Interviewer: The target is a Roadblock/LAMTOR2 domain-containing protein from Archaeoglobi, with this sequence: MKAEKIARSLDSGKVIVFGKDSSILGIDEELADELRSFIESIINEEEFKGYAIINGESLVFRKRKGEILIAFVDGDRIMGSLKKLGEL

The starting binder is this nanobody: EVQLQASGGGFVQPGGSLRLSCAASGYTKKTDTVGWFRQAPGKEREFVSAILQKRSQITYYADSVKGRFTISRDNSKNTVYLQMNSLRAEDTATYYCAPLKPPDSGNSGKDPDYWGQGTQVTVSS

Co-folded model of the target and the binder:
Amino acid sequence: MKAEKIARSLDSGKVIVFGKDSSILGIDEELADELRSFIESIINEEEFKGYAIINGESLVFRKRKGEILIAFVDGDRIMGSLKKLGEL
Amino acid sequence: EVQLQASGGGFVQPGGSLRLSCAASGYTKKTDTVGWFRQAPGKEREFVSAILQKRSQITYYADSVKGRFTISRDNSKNTVYLQMNSLRAEDTATYYCAPLKPPDSGNSGKDPDYWGQGTQVTVSS
């Protein structure tokens, strides 16, 4: 449910939510766990936004209050997607 | 234990560019994962960018540096670069590079024994 709402907001077919309620849309579970674990291990701040590039694909991510959101977006939409992600 | 040495800092005006280098030294094994962090006086160290080189390459960036910084790796030289463009006063900090352990081990980016000397970047008009 959360993943589908975020997918619609960001126009993304690949979304990961980790937190109190966890959900995955369109992504292999092993990759989702790998991305979450890395973000948790390197981001010390309680609130943080960033992006990543993997195999030519772009994703945006947010850590906030123990929740991690990850959404794959087209590369030309990273700036707008980070803004929308910060508002969710 | 891998020792990484950051270099390439300096004084630059706003809007300028610098390229930082992070190279292994000694007889340590190379690492597949390198991160850049920075710390300004009186502030906590913050994540800037990382490059993972395993089956595929993944590059990570803080949103504060989006569009301005690019991380890359030259495997022939076992060196990681951070290209910093459009520098701003708030980018002023000591920059550190460090090996990052596998995600499930947690705290390599927080371990003070890995940080070394760093390289100073000062952006001032």
């Amino acid at each position: 449910m959360k993943a589908e709402k975020i997918a619609r907001s960001l126009d993304s077919g690949k979304v990961i939510v980790f937190g109190k309620d966890s959900s995955i849309l369109g992504i292999d579970e092993e990759l989702a766990d790998e991305l979450r674990s890395f973000i948790e291990s390197i981001i010390n701040e309680e609130e943080f936004k960033g992006y990543a590039i993997i195999n030519g694909e772009s994703l945006v991510f947010r850590k906030r209050k123990g929740e991690i959101l990850i959404a794959f977006v087209d590369g030309d939409r990273i700036m707008g997607s980070l803004k929308k992600l910060g508002e969710l | 234990e891998v020792q990484l040495q950051a270099s390439g800092g300096g004084f630059v005006q706003p809007g300028g560019s610098l390229r930082l280098s992070c190279a292994a030294s000694g007889y340590t094994k190379k690492t597949d994962t390198v991160g850049w962090f920075r710390q300004a006086p009186g502030k906590e160290r913050e994540f800037v960018s990382a490059i993972l080189q395993k089956r595929s390459q993944i590059t990570y960036y803080a949103d504060s540096v989006k569009g301005r910084f690019t991380i890359s790796r030259d495997n022939s030289k076992n060196t990681v670069y951070l290209q910093m463009n459009s520098l701003r006063a708030e980018d002023t900090a000591t920059y550190y590079c460090a090996p990052l352990k596998p995600p499930d081990s947690g705290n390599s980016g927080k371990d003070p024994d890995y940080w070394g000397q760093g390289t100073q970047v000062t952006v001032s008009s």

Designer: Every structure and binding effect we discuss is computed, not measured.

Interviewer: Numbering sequentially along each chain, the first round pairs two binder edits, p.Ser56Ala and p.Pro103Lys. What happens?

Designer: Ser56, in CDR2, grazes the target's Ile54 and Asn55, while Pro103, in CDR3, rests against the target's Ser37. Predicted affinity increases, and this becomes the current lead. Ala56 now sits against target Ile54, Lys103 just reaches target Ser41, and the backbone of binder Gly67 gains a hydrogen bond to target Tyr51. A methyl group may suit the isoleucine better than a hydroxyl does, but the edits come together, so neither can take the credit.

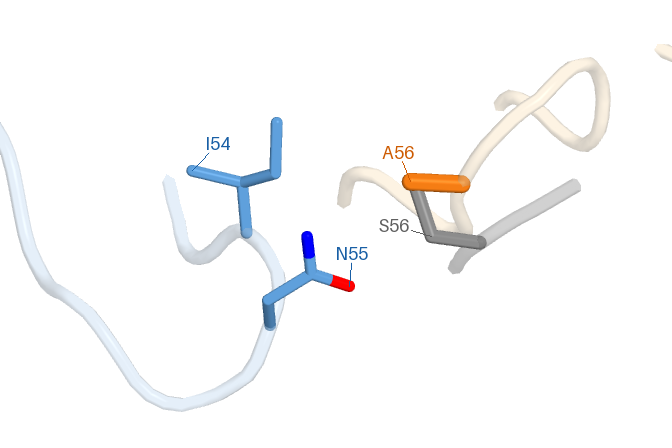
The p.Ser56Ala edit beside target Ile54 and Asn55, with the old side chain gray, the new one orange and target residues blue. In every panel, a dashed line is a polar contact in that particular model; some don't hold up in repeat predictions, and the text doesn't count them.

Interviewer: What about p.Leu52Lys, in CDR2?

Designer: Leu52 lies against target Phe38 in the starting design, but has no lasting contact in the current lead. Predicted affinity is about the same, so leucine stays. The lysine finds no regular partner either, which may be why its charge matters little.

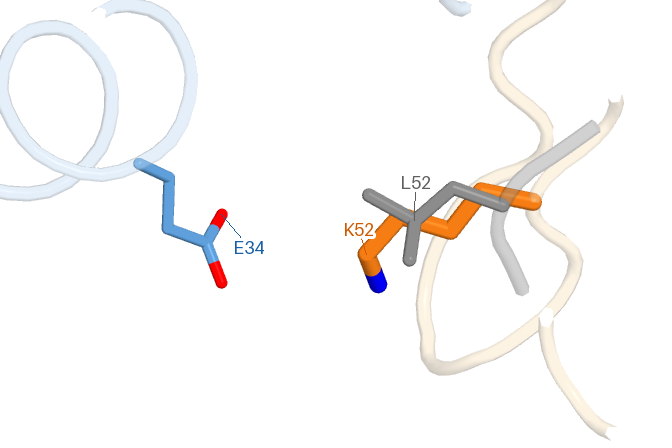
The p.Leu52Lys edit, shown with target Glu34.

Interviewer: And p.Asp104Asn, in CDR3?

Designer: Asp104 only brushes target Ser41. There is no real change in predicted affinity, and the edit is dropped. Asparagine keeps roughly the shape without the charge and makes no stable contact, suggesting that the acid contributes little.

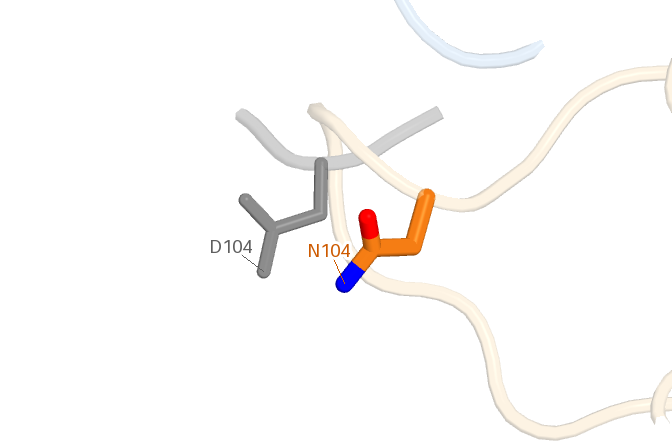
The p.Asp104Asn edit, with the old binder laid onto the new pose and no target residue near enough to draw.

Interviewer: How does p.Leu52Trp fare?

Designer: Again the leucine begins without a steady partner. Predicted affinity decreases, so the current lead stands. Trp52 hydrogen-bonds to target Glu34 and presses against Glu34, Ser37 and Phe38, and the pose shifts. The backbones of binder Arg55 and Ala56 gain hydrogen bonds to target Glu34, and that of binder Gln57 to target Asn55. Binder Glu46 also escapes the like charge of target Glu45. However, the binder's framework residue Phe47 loses its packing against target Ile43 and Phe48. My inference is that accommodating the large ring costs hydrophobic contacts worth more than all those gains.

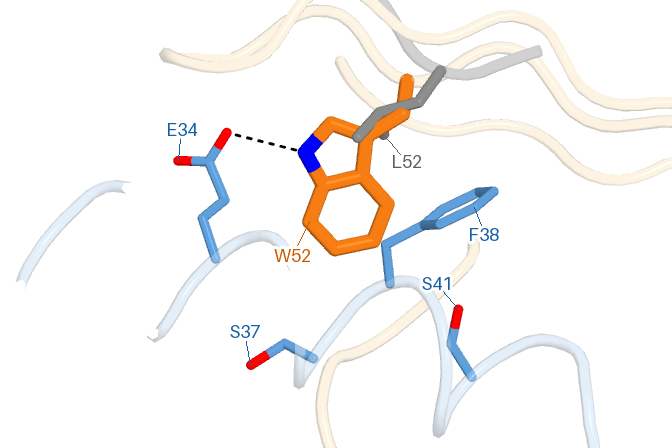
The p.Leu52Trp edit among target Glu34, Ser37, Phe38 and Ser41.

Interviewer: What does p.Ala50Trp do?

Designer: Ala50, in CDR2, sets its methyl group against Phe38 on a target helix. Predicted affinity decreases sharply, and alanine is kept. No reliable pose emerges, so I cannot describe new contacts. The space beside the target's ring is probably too small for tryptophan.

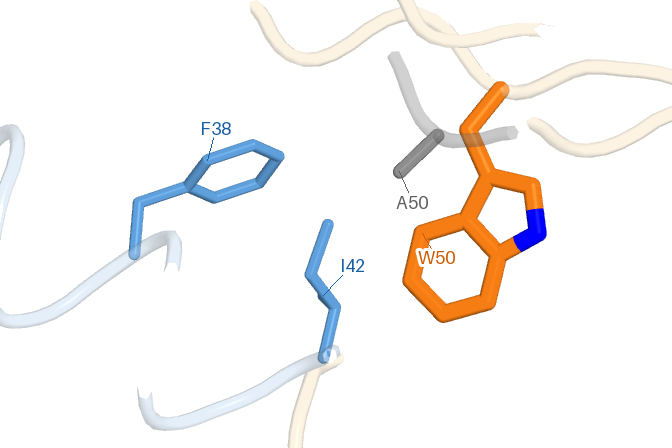
The p.Ala50Trp edit with target Phe38 and Ile42.

Interviewer: In CDR3, what comes of p.Gly106Ile?

Designer: Gly106 makes glancing contact with target Ser41. The edit decreases predicted affinity and is set aside. Ile106 has no consistent target contact, although binder Tyr60 gains packing against target Ile39. These contacts do not explain the decrease. A bulky, branched residue may restrict the shapes the loop can take.

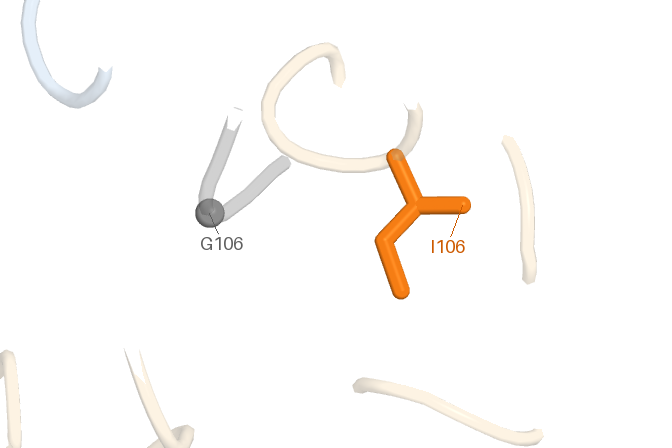
The p.Gly106Ile edit, with the old binder overlaid on the new pose and no target residue within drawing range.

Interviewer: What happens with p.Ala50Met?

Designer: This replaces the same alanine against target Phe38, and brings a large decrease in predicted affinity. The current lead is retained. The variant has no trustworthy pose, which suggests that even a flexible hydrophobic side chain is too much for this space.

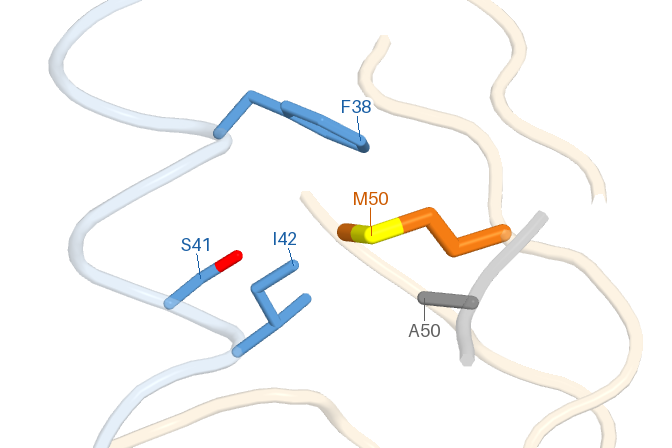
The p.Ala50Met edit with target Phe38, Ser41 and Ile42.

Interviewer: And p.Ala50Pro?

Designer: The contact at stake is still the one with target Phe38. Predicted affinity decreases steeply, so Ala50 remains. Once more the complex cannot be placed with confidence. Proline is compact, so bulk may not be the whole story: it also constrains the backbone and removes an amide hydrogen. Together, these variants suggest that the position needs both a small side chain and an ordinary backbone.

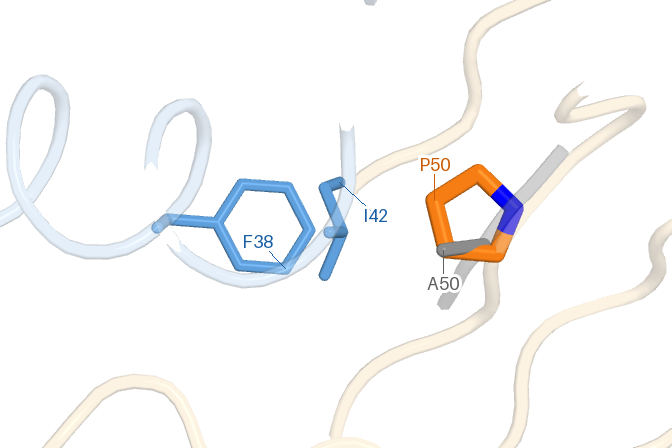
The p.Ala50Pro edit alongside target Phe38 and Ile42.

Interviewer: How about p.Pro102Val, in CDR3?

Designer: Pro102 has no sustained contact with the target. Predicted affinity increases, making this the current lead. Val102 nestles against target Ser37, Phe38 and Ile42. The last two form a hydrophobic patch on one face of the helix, and valine's branched, nonpolar side chain probably helps bury it. Releasing proline's backbone constraint may also let the loop reach the patch.

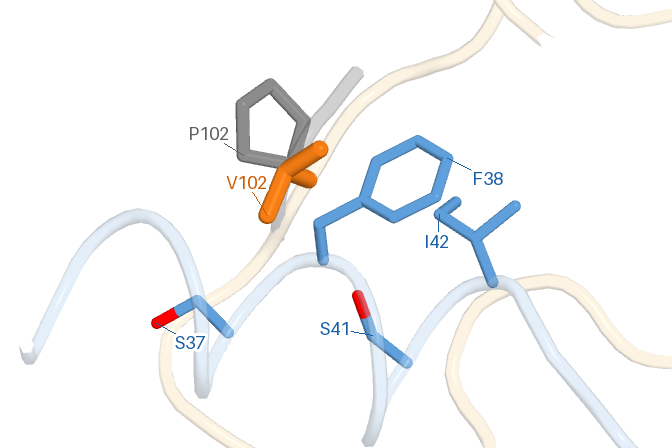
The p.Pro102Val edit with target Ser37, Phe38, Ser41 and Ile42.

Interviewer: This round combines p.Lys29Ser and p.Thr31Ser in CDR1. What follows?

Designer: Neither original residue holds a target contact. Predicted affinity stays about level, and the pair is not carried forward. Neither serine engages the target. Elsewhere, the backbone of binder Val102 hydrogen-bonds to target Ser41, and binder Ser105 to that residue's backbone, without an evident benefit.

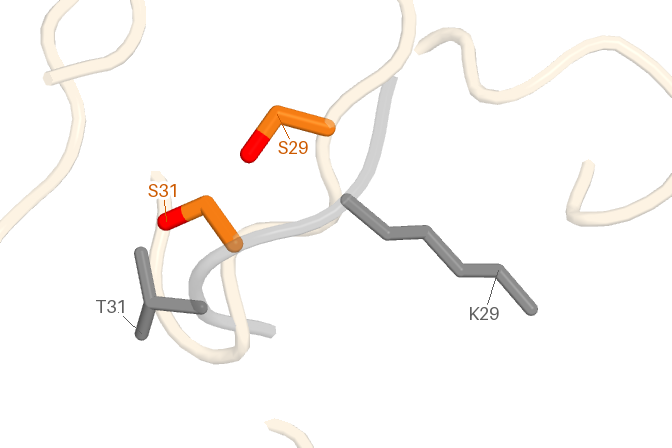
The p.Lys29Ser and p.Thr31Ser edits, with no target residue close enough to show.

Interviewer: What is the effect of p.Lys54Gly, in CDR2?

Designer: Lys54 lightly touches target Glu34. With predicted affinity essentially unchanged, lysine stays. Gly54 skims the same glutamate, while binder Leu52, Ile58 and Lys66 gain packing against target Phe38, Glu34 and Ile78, respectively. Either the lysine adds little in this design or those contacts offset its loss.

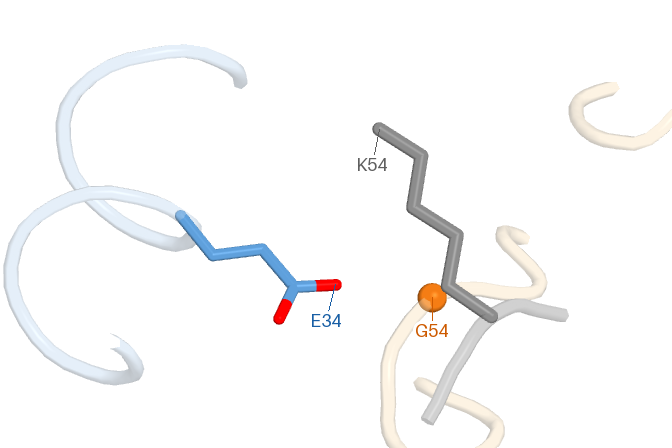
The p.Lys54Gly edit near target Glu34.

Interviewer: And p.Lys30Ser, in CDR1?

Designer: Lys30 has no regular partner on the target. Predicted affinity holds roughly steady, as does the current lead. Ser30 is equally unengaged. Binder Lys66 gains contact with target Ile78, and binder Gly67 loses its hydrogen bond to target Tyr51. This stretch of CDR1 appears to lie outside the interface.

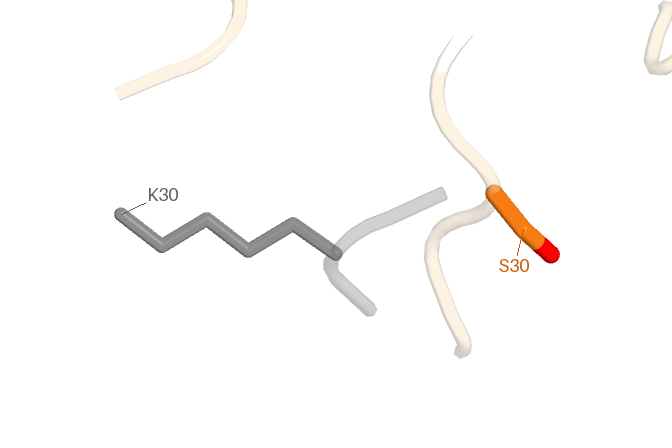
The p.Lys30Ser edit, with the old binder placed on the new pose and no target residue near enough to appear.

Interviewer: What does p.Gln53Glu bring?

Designer: Gln53, though in CDR2, makes no persistent target contact. The edit leaves predicted affinity much as it is and is not adopted. Glu53 makes none either, so the added charge probably faces solvent.

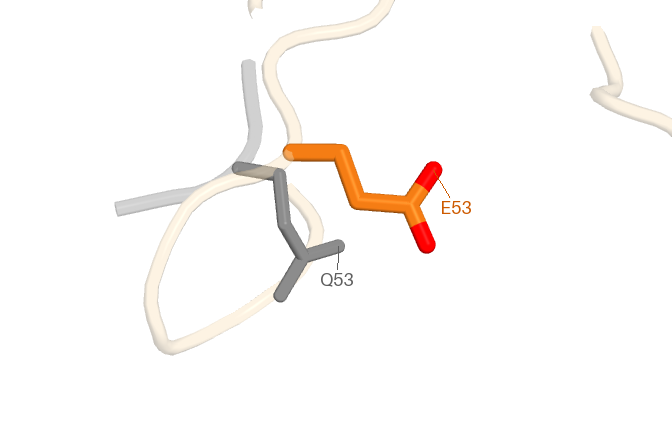
The p.Gln53Glu edit, with no target residue close enough to draw.

Interviewer: How does p.Gly106Ser compare?

Designer: In the current lead, Gly106 no longer keeps any target contact. Predicted affinity is comparable, and glycine is retained. Ser106 just grazes target Ser41. Considering isoleucine too, the loop may accept a small side chain here more readily than a bulky one, though the two edits are made on different leads.

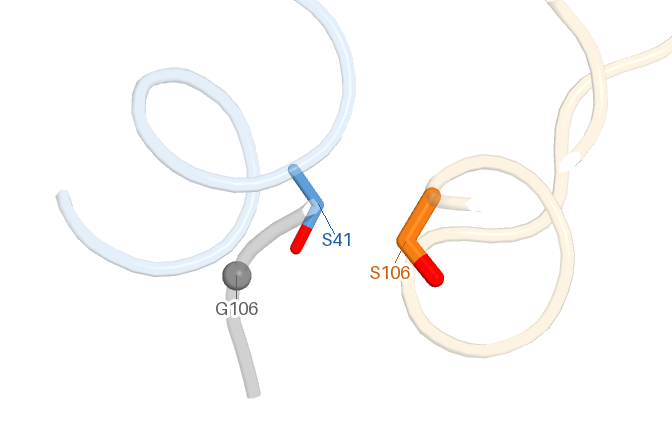
The p.Gly106Ser edit with target Ser41, the old binder superposed on the new pose.

Interviewer: What about p.Arg55His, in CDR2?

Designer: Arg55 leans against target Glu30 and forms a salt bridge with it. Predicted affinity shows no clear change, so arginine stays. His55 only brushes target Glu30 and Glu34, while binder Leu52 picks up packing against target Phe38. The salt bridge seems dispensable, perhaps because water competes for those charges or the new packing compensates.

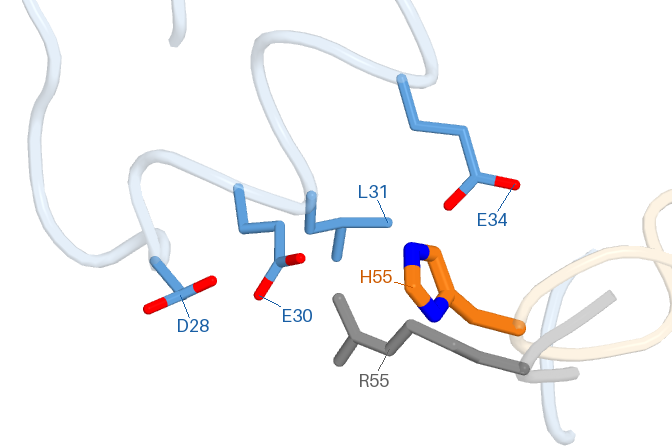
The p.Arg55His edit with target Asp28, Glu30, Leu31 and Glu34.

Interviewer: And what happens with p.Ala56Gly?

Designer: Ala56 rests against target Ile54. Predicted affinity increases, and the variant becomes the current lead. Gly56 itself has no steady contact, but binder Leu52 now meets target Phe38, and binder Arg55 meets target Leu31. Arg55 loses its salt bridge to target Glu30, and binder Gly67 its hydrogen bond to target Tyr51. Glycine allows backbone angles that are difficult for both serine and alanine, so it may let CDR2 settle more comfortably. The alanine's own contact is apparently not essential.

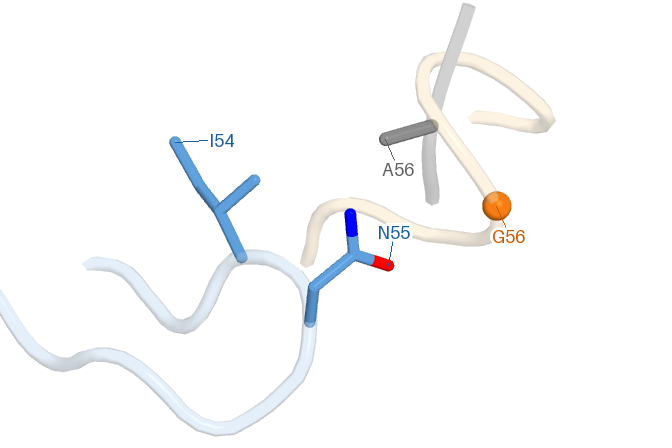
The p.Ala56Gly edit next to target Ile54 and Asn55.

Interviewer: Which design comes out best overall?

Designer: That one, which carries p.Ser56Gly, p.Pro102Val and p.Pro103Lys relative to the start. Its predicted affinity is far higher than the starting nanobody's, and its interface is modelled with confidence. Its sequence is: EVQLQASGGGFVQPGGSLRLSCAASGYTKKTDTVGWFRQAPGKEREFVSAILQKRGQITYYADSVKGRFTISRDNSKNTVYLQMNSLRAEDTATYYCAPLKVKDSGNSGKDPDYWGQGTQVTVSS

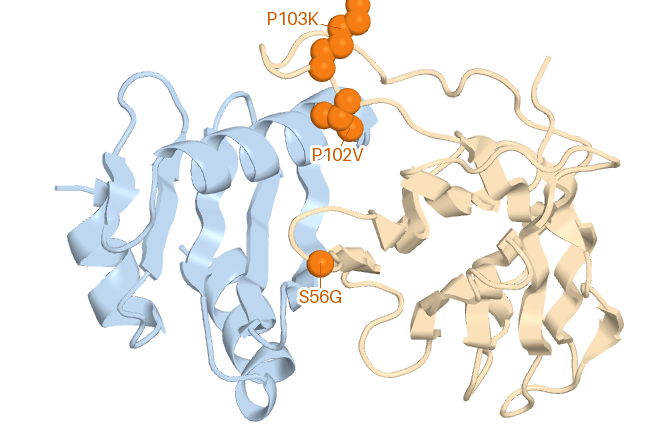
The whole final complex, with the target pale blue, the binder pale orange and side chains that differ from the start as orange spheres.

Interviewer: So what does this target want from a binder?

Designer: The predictions favor hydrophobic cover for the target's Phe38 and Ile42. Binder Ala50, Leu52 and Tyr60 meet the phenylalanine, Leu100 meets the isoleucine, and Phe47 and Val102 meet both. Among the residues tried, that means small alanine at binder position 50 and nonpolar valine at 102, with flexible glycine at 56 probably helping indirectly.

The modelled interface also pairs backbones, joining binder Thr59, Tyr61 and Asp63 to Ile53, Tyr51 and Lys49 on a target strand. Binder Asp63 adds a salt bridge to that lysine, and the aromatic ring of binder Phe47 reaches target Ile43 and Phe48. No edit tests these positions, so the case for preserving them rests on their contacts. Binder Lys54 and Arg55 end up in salt bridges with target Glu34, though each is replaceable in the preceding lead.

The predictions argue against bulk or proline at binder position 50, isoleucine at 106, and a large ring at 52 that gains local contacts while disturbing the framework's packing. They show little reward for changing charges at the edges. What they favor is snug nonpolar packing on the target helix, with the strand pairing and framework contacts left intact.